Engineer: The target is a PAAR motif-containing protein from Saccharopolyspora, and the site is a strand and its neighboring loops.

Target sequence: MTGKLIDATTALHCPHGGRISAASGSSAVRVDGRQARTAADVFTVIGCPLMINGHRDPCLTVRWNPPSQAVLVDGVPLLLDSTDGQCFGADLVPRGRPVVRGGSEVSSR

Starting minibinder: RNYDLSKPPVDDPKGKVWISPGQTDADGKKGVLVLIRLKGKPPILEFIESESEIDDVDMSKKMKKAVKKALKQ

Modelled complex:
Amino acid sequence: MTGKLIDATTALHCPHGGRISAASGSSAVRVDGRQARTAADVFTVIGCPLMINGHRDPCLTVRWNPPSQAVLVDGVPLLLDSTDGQCFGADLVPRGRPVVRGGSEVSSR
Amino acid sequence: RNYDLSKPPVDDPKGKVWISPGQTDADGKKGVLVLIRLKGKPPILEFIESESEIDDVDMSKKMKKAVKKALKQ
């Protein structure tokens, strides 16, 4: 399994158009002057417009499930545009997969 | 730890490799992040923690020597 590195320039959105932002975790990895995203980063969704039964019920968080073969930097997996991910609303209700656009041309496993 | 691939690469006819040893605390693991760009191939990112792992990576002899040196820092 290969994919393109997710980094600070990668556009990440929930399936409903909310913006996914990341806060750095325990390690910093910079490639081509850009910070790569890892499974230790904290991912939140801002501005998801999802309405359920007439009430706002937005995506709030993203969790990633990297494969066992992922490249680990200090034990932490790097994230790729091919990495399995899920957006969650309140009470951890799954809302669909993050949409990944742009970013690095760098490949990894 | 911080890994940053901004230093000039090791360059030879096979391609280029950017190498970053970890900027680690006193008890950090010894590993190096490498970006490998071989001619005619897409760039590939790898994390190498030991000399035995170097032989599994498609790099020139010059590149492998540089990675080996970085592992010992």

Analyst: Every structure here is modeled, and every binding outcome is a prediction, not a measurement. Initially, the binder pairs backbones with target Ala28, Arg30 and Ser107.

Engineer: Suppose someone swaps in R1G+N2A+L45R+E46K. Is that an upgrade for binding?

Analyst: No, a large predicted downgrade, with no reliable docking. Binder Arg1 and Glu46 normally form salt bridges with target Asp74 and Arg109, binder Leu45 meets target Leu5 and Val31, and binder Asn2 hardly participates. Broken charge pairs and charge against a greasy patch could both hurt.

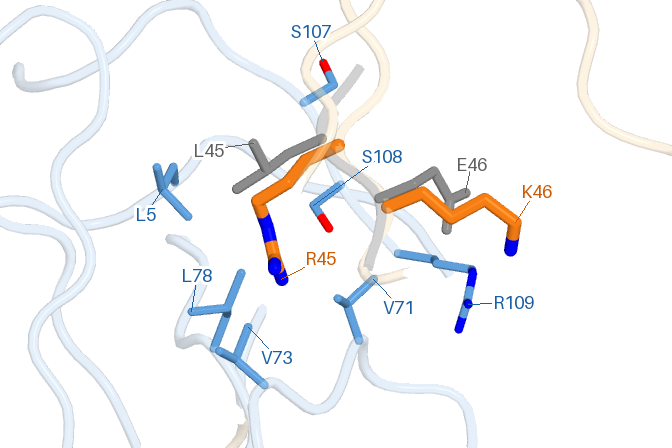
L45R+E46K overlaid on the earlier pose, old side chains gray and new orange, with target residues including Leu5, Ser107 and Arg109 blue. In every panel, a dashed line is a polar contact in that particular model; the text goes by what most predictions agree on, which may be fewer bonds.

Engineer: Give me a call on S20I+L35F+I44W+E49D: keep, cut, or indifferent?

Analyst: Keep; predicted binding improves, making this the working design. Binder Phe35 retains target Val31 and Val106 and adds Asp32, while binder Trp44 rests against target Ser107, which isoleucine only grazes. Binder Gln23 gains hydrogen bonds to target Asp74; binder positions 20 and 49 make no lasting contact. The larger aromatics may fit better, but no mutation is isolated.

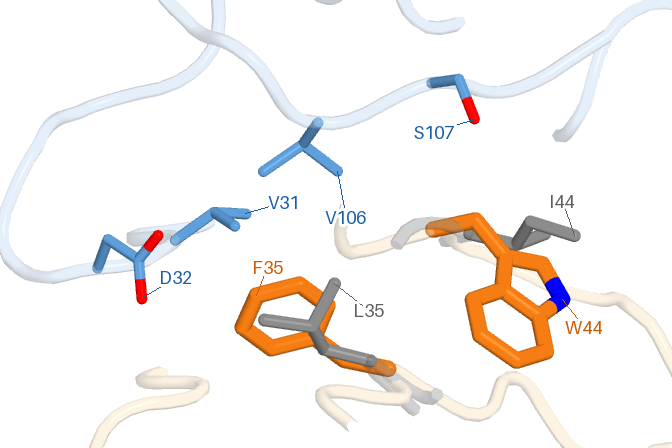
L35F+I44W beside target Val31, Asp32, Val106 and Ser107.

Engineer: Does R1Q+S6T+F35L+L45Y make the association less stable?

Analyst: Yes, far less stable in the prediction, which finds no convincing placement. Binder Phe35 and Leu45 both lie against target Val106, so shrinking one and enlarging the other may spoil the fit. Binder Arg1 bonds through its backbone, and Ser6 has no regular partner.

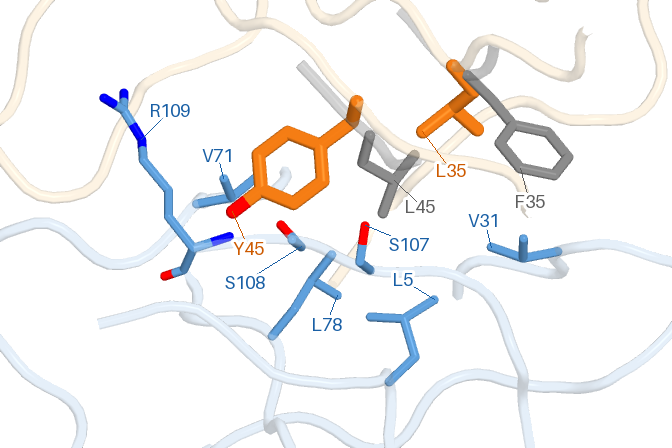
L45Y+F35L overlaid on the earlier pose, near target Leu5, Val31 and Ser107.

Engineer: Is binding lower or higher after R37K?

Analyst: Predicted lower. Binder Arg37 forms salt bridges with target Asp32 and Glu105; lysine keeps only the first. The charge is unchanged, so arginine's longer reach and forked head probably suit this acidic spot better.

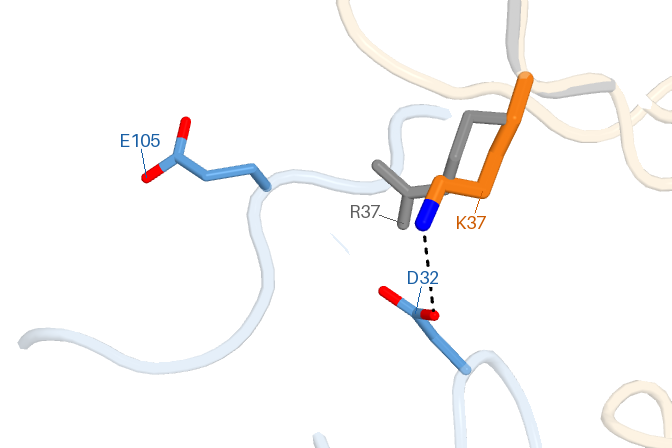
R37K with target Asp32 and Glu105.

Engineer: Does A26D+L33A make the binder stickier?

Analyst: No, it is predicted to be much less sticky, without a settled position. Binder Ala26 skims target Ser68 and Leu72, and binder Leu33 skims target Val71 and Val73. Such light contacts explain little, though trimming leucine might leave a cavity.

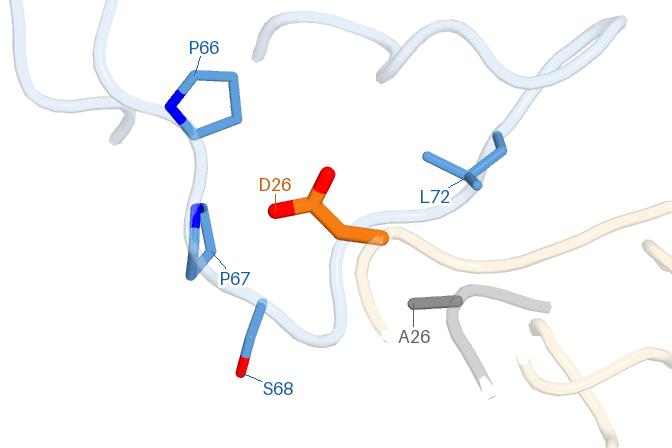
A26D near target Pro66, Pro67, Ser68 and Leu72.

Engineer: Does Q23S weaken binding?

Analyst: Yes, predicted binding falls sharply, and docking becomes uncertain. Binder Gln23 hydrogen-bonds to both the backbone and side chain of target Asp74. Serine is also polar, but probably too short to do that.

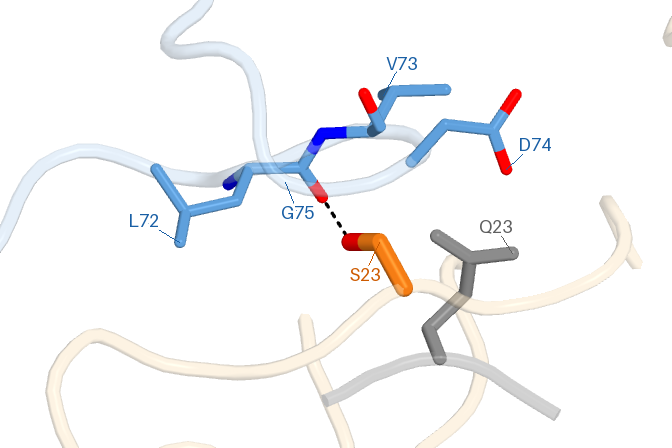
Q23S near target Leu72, Val73 and Asp74.

Engineer: Would R37N+F47T be an upgrade?

Analyst: No, a large computed downgrade. Neutral Asn37 on the binder loses the salt bridges to target Asp32 and Glu105, a plausible cause. Binder Thr47 still brushes target Arg109, and now Val71 and Leu72; its share is unknown.

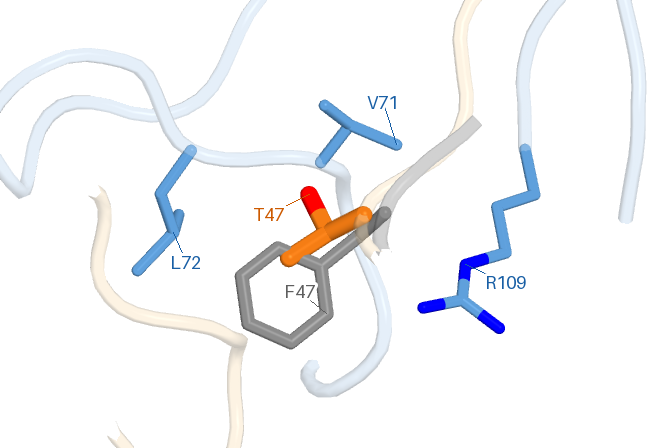
F47T beside target Val71, Leu72 and Arg109.

Engineer: Your call on P43W+W44V: keep, cut, or indifferent?

Analyst: Cut; modeled binding worsens greatly, with no dependable complex. Binder Pro43 pairs with the backbone of target Ser107, and binder Trp44 leans on the same residue. Replacing rigid proline and shifting the bulk may disturb that alignment.

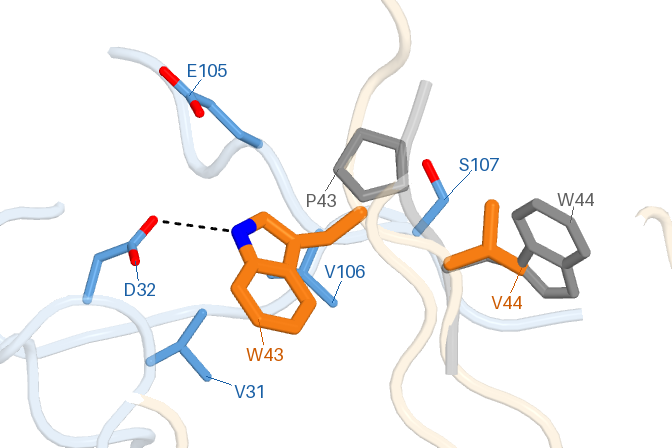
P43W+W44V near target Glu105, Val106 and Ser107.

Engineer: Does L5Y make the association less stable?

Analyst: No, predicted stability is about the same, so the working design keeps leucine. Tyrosine retains target Val31 but loses Val29 and the backbone bond to Arg30. A salt bridge from binder Arg1 to target Asp74 returns, perhaps compensating.

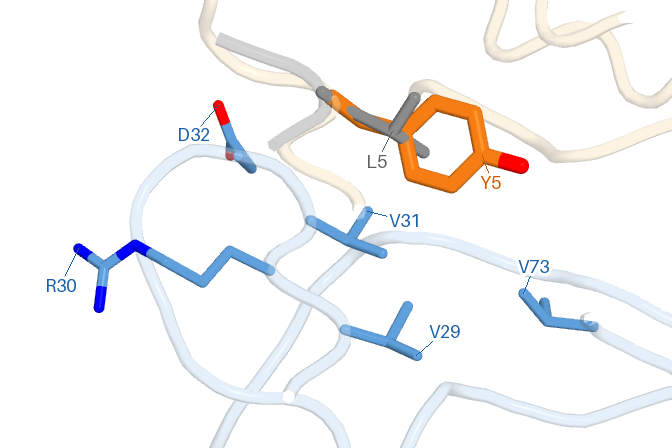
L5Y beside target Val29, Arg30 and Val31.

Engineer: Is binding lower or higher after W18F?

Analyst: Predicted higher, and the mutation joins the working design. Neither ring steadily touches the target, so contacts don't explain the gain. The smaller one may suit the binder's own fold.

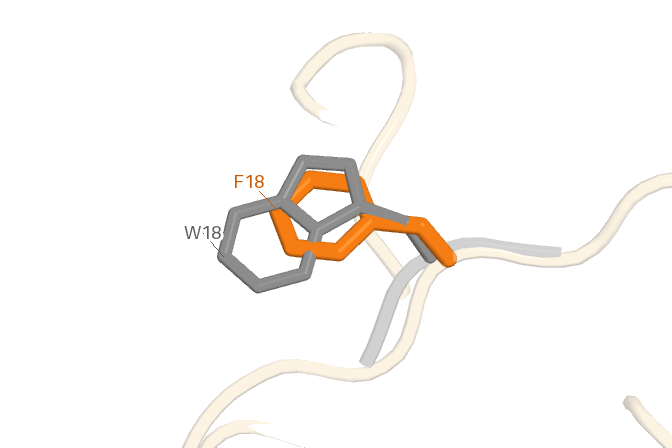
W18F, with no target residue close enough to draw.

Engineer: Does L5Y+R37H make the binder stickier?

Analyst: No, far less sticky by prediction. Binder Arg37 now bridges only to target Asp32, and histidine loses that link. Binder Tyr5 gives up target Arg30 and Val31, merely grazing Val29 and Val73. Since L5Y alone is neutral in the previous working design, suspicion falls on R37H or the combination.

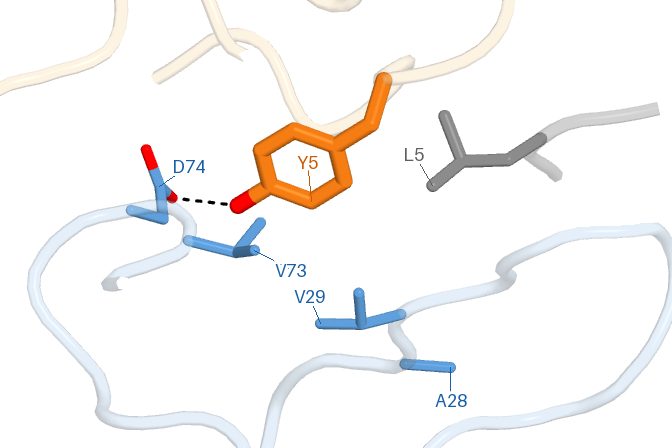
L5Y near target Val29 and Val73, with the old binder overlaid on the new pose.

Engineer: Does Y3N weaken binding?

Analyst: Yes, it is expected to. Asparagine keeps tyrosine's contacts with target Val29, Arg30, Val73 and Asp74, but binder positions 1 and 3 both lose backbone bonds to target Ala28. The ring may hold the strand's end in place.

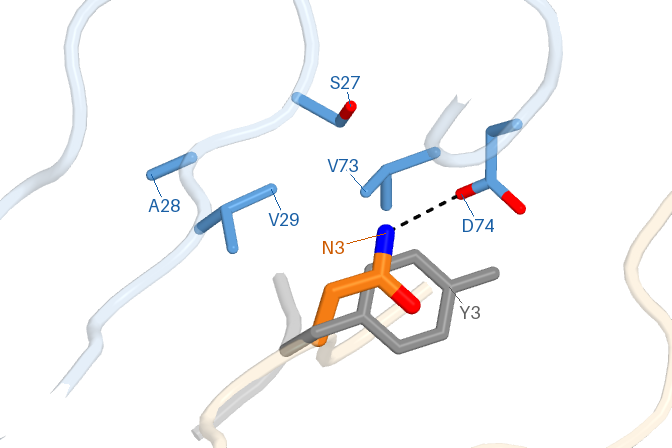
Y3N beside target Ala28, Val29, Val73 and Asp74.

Engineer: Suppose P13K+I19P goes in. Is that an upgrade?

Analyst: Yes, a predicted upgrade, and both enter the working design. Neither position has lasting target contact before or after. Binder Leu5 and Leu33 gain packing against target Val29 and Val73, respectively, while binder Asp4, Phe35 and Leu45 lose some. The benefit appears indirect and cannot be assigned to either mutation.

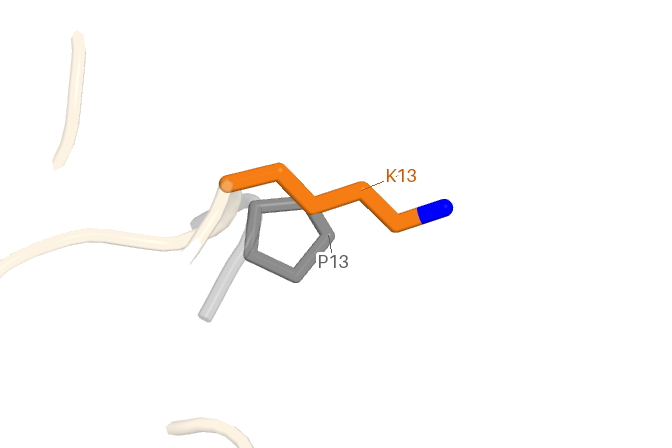
P13K, with no target residue near enough to show.

Engineer: Keep, cut, or indifferent on Q23A+F35I?

Analyst: Cut; predicted binding is far worse, with no clear docking. Alanine cannot reproduce binder Gln23's hydrogen bonds to target Asp74, echoing Q23S. Isoleucine may also cover target Val31 and Val106 less well than phenylalanine.

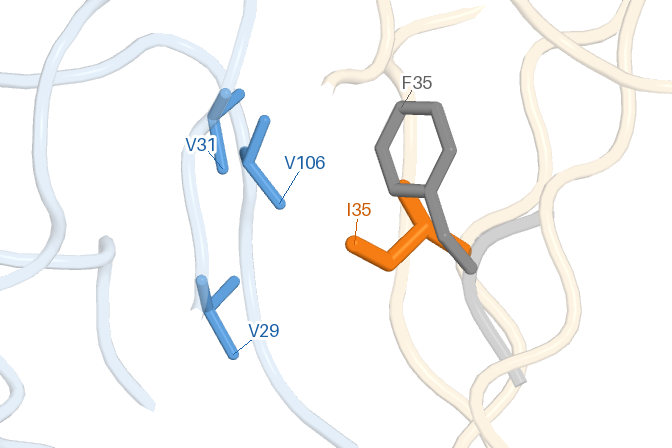
F35I near target Val29, Val31 and Val106.

Engineer: Does L5G+Q23K+R37W+P43L destabilize the association?

Analyst: Yes, severely in the model, leaving the binder's placement unresolved. The original residues engage target Val29 and Val31, Asp74, Asp32, and Val106, respectively. Hydrophobic and polar anchors change together, so blame cannot be divided.

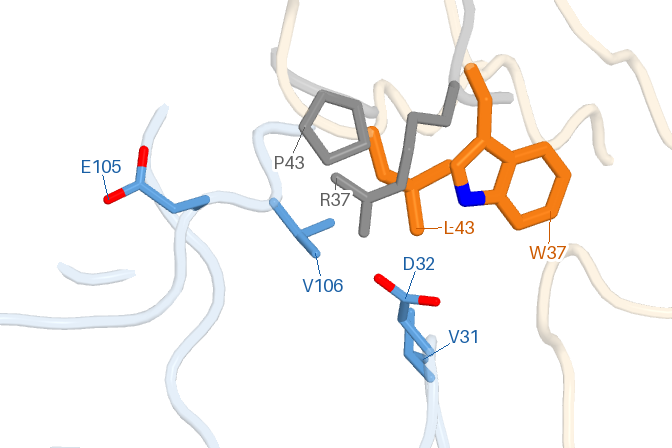
P43L+R37W near target Asp32, Glu105 and Val106.

Engineer: Is binding lower or higher after R1K+L5V+Q23H+F47H?

Analyst: Predicted much lower. Binder His23 trades target Asp74 for a bond to target Leu72's backbone, and binder Val5 misses target Val29. Binder Lys1 keeps target Ala28 but drops Ser27, while binder His47 remains peripheral. Despite some new contacts elsewhere, binder Leu33 also leaves target Val71 and Val73. Lost hydrogen bonds and looser packing probably both contribute.

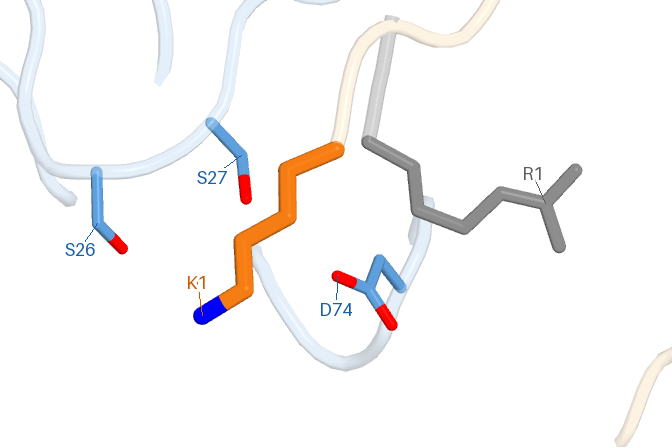
R1K beside target Ser26, Ser27 and Asp74.

Engineer: Does D25E+F35I+R37G+P43D make the binder stickier?

Analyst: No, it is computed to be far less sticky, with no trustworthy arrangement. Glycine cannot bridge to target Asp32, and binder positions 35 and 43 both change against target Val106. The new aspartate might also repel target Glu105. Binder Asp25 only brushes target Leu72 beforehand.

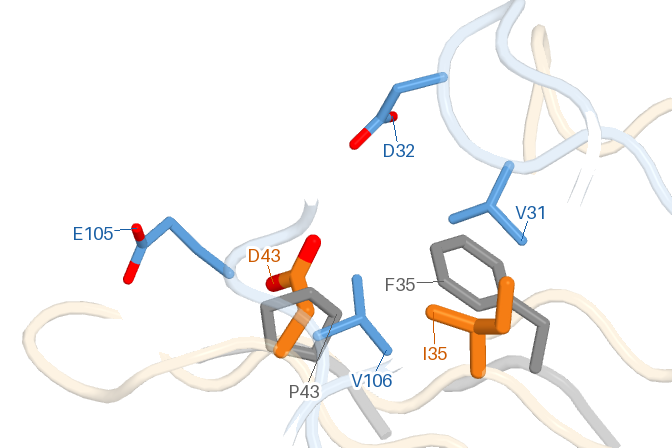
P43D+F35I near target Val31, Glu105 and Val106.

Engineer: Does F47P weaken binding?

Analyst: Yes, predicted binding drops steeply. Proline nestles against target Val71 and Arg109, where phenylalanine only grazes the latter. However, binder Gln23 loses target Asp74, and binder Leu5 loses target Val29. Proline may distort its strand, gaining local contact at the expense of distant anchors.

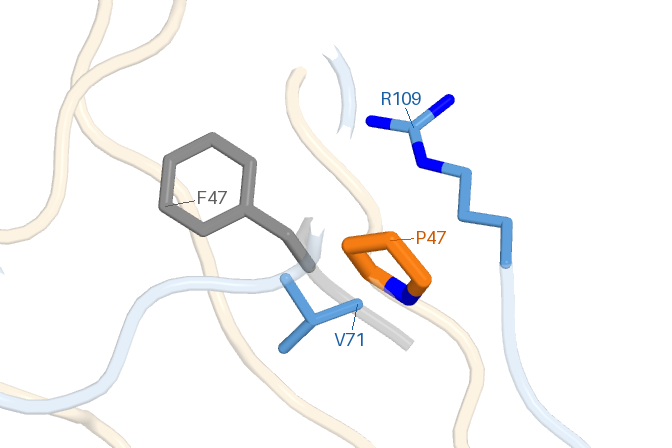
F47P beside target Val71 and Arg109.

Engineer: Which design is best overall?

Analyst: The one carrying P13K+W18F+I19P+S20I+L35F+I44W+E49D. Its predicted binding is far better than the start's, with a confidently modeled interface.

Final sequence: RNYDLSKPPVDDKKGKVFPIPGQTDADGKKGVLVFIRLKGKPPWLEFIDSESEIDDVDMSKKMKKAVKKALKQ

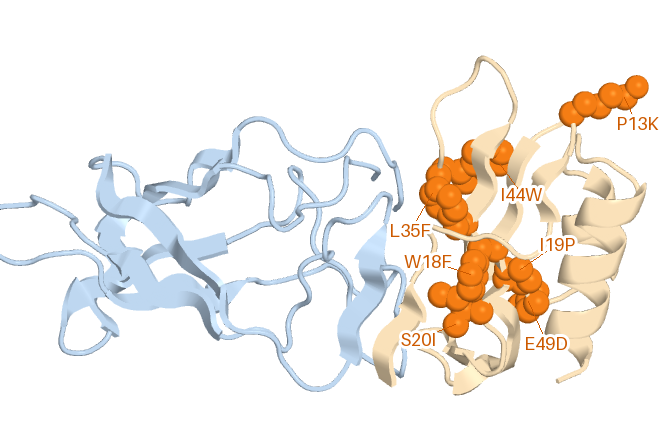
The final complex, target pale blue and binder pale orange, with side chains that differ from the start as orange spheres.

Engineer: What does this target want from a binder?

Analyst: The predictions favor backbone pairing along two stretches: binder Arg1, Tyr3 and Leu5 with target Ala28 and Arg30, and binder Pro43 and Leu45 with target Ser107. The target's valine-rich surface is covered by binder aromatics at 3 and 35 and leucines at 5, 33 and 45, with Trp44 alongside. They also favor two long polar side chains: binder Gln23 for target Asp74, and binder Arg37 for target Asp32.

They disfavor shortening those two, replacing binder Tyr3 with asparagine, or putting proline at binder position 47. Changes at binder positions 43 and 45 look risky, though that evidence comes only from combinations. Mutations away from the interface, such as W18F, can also improve predicted binding.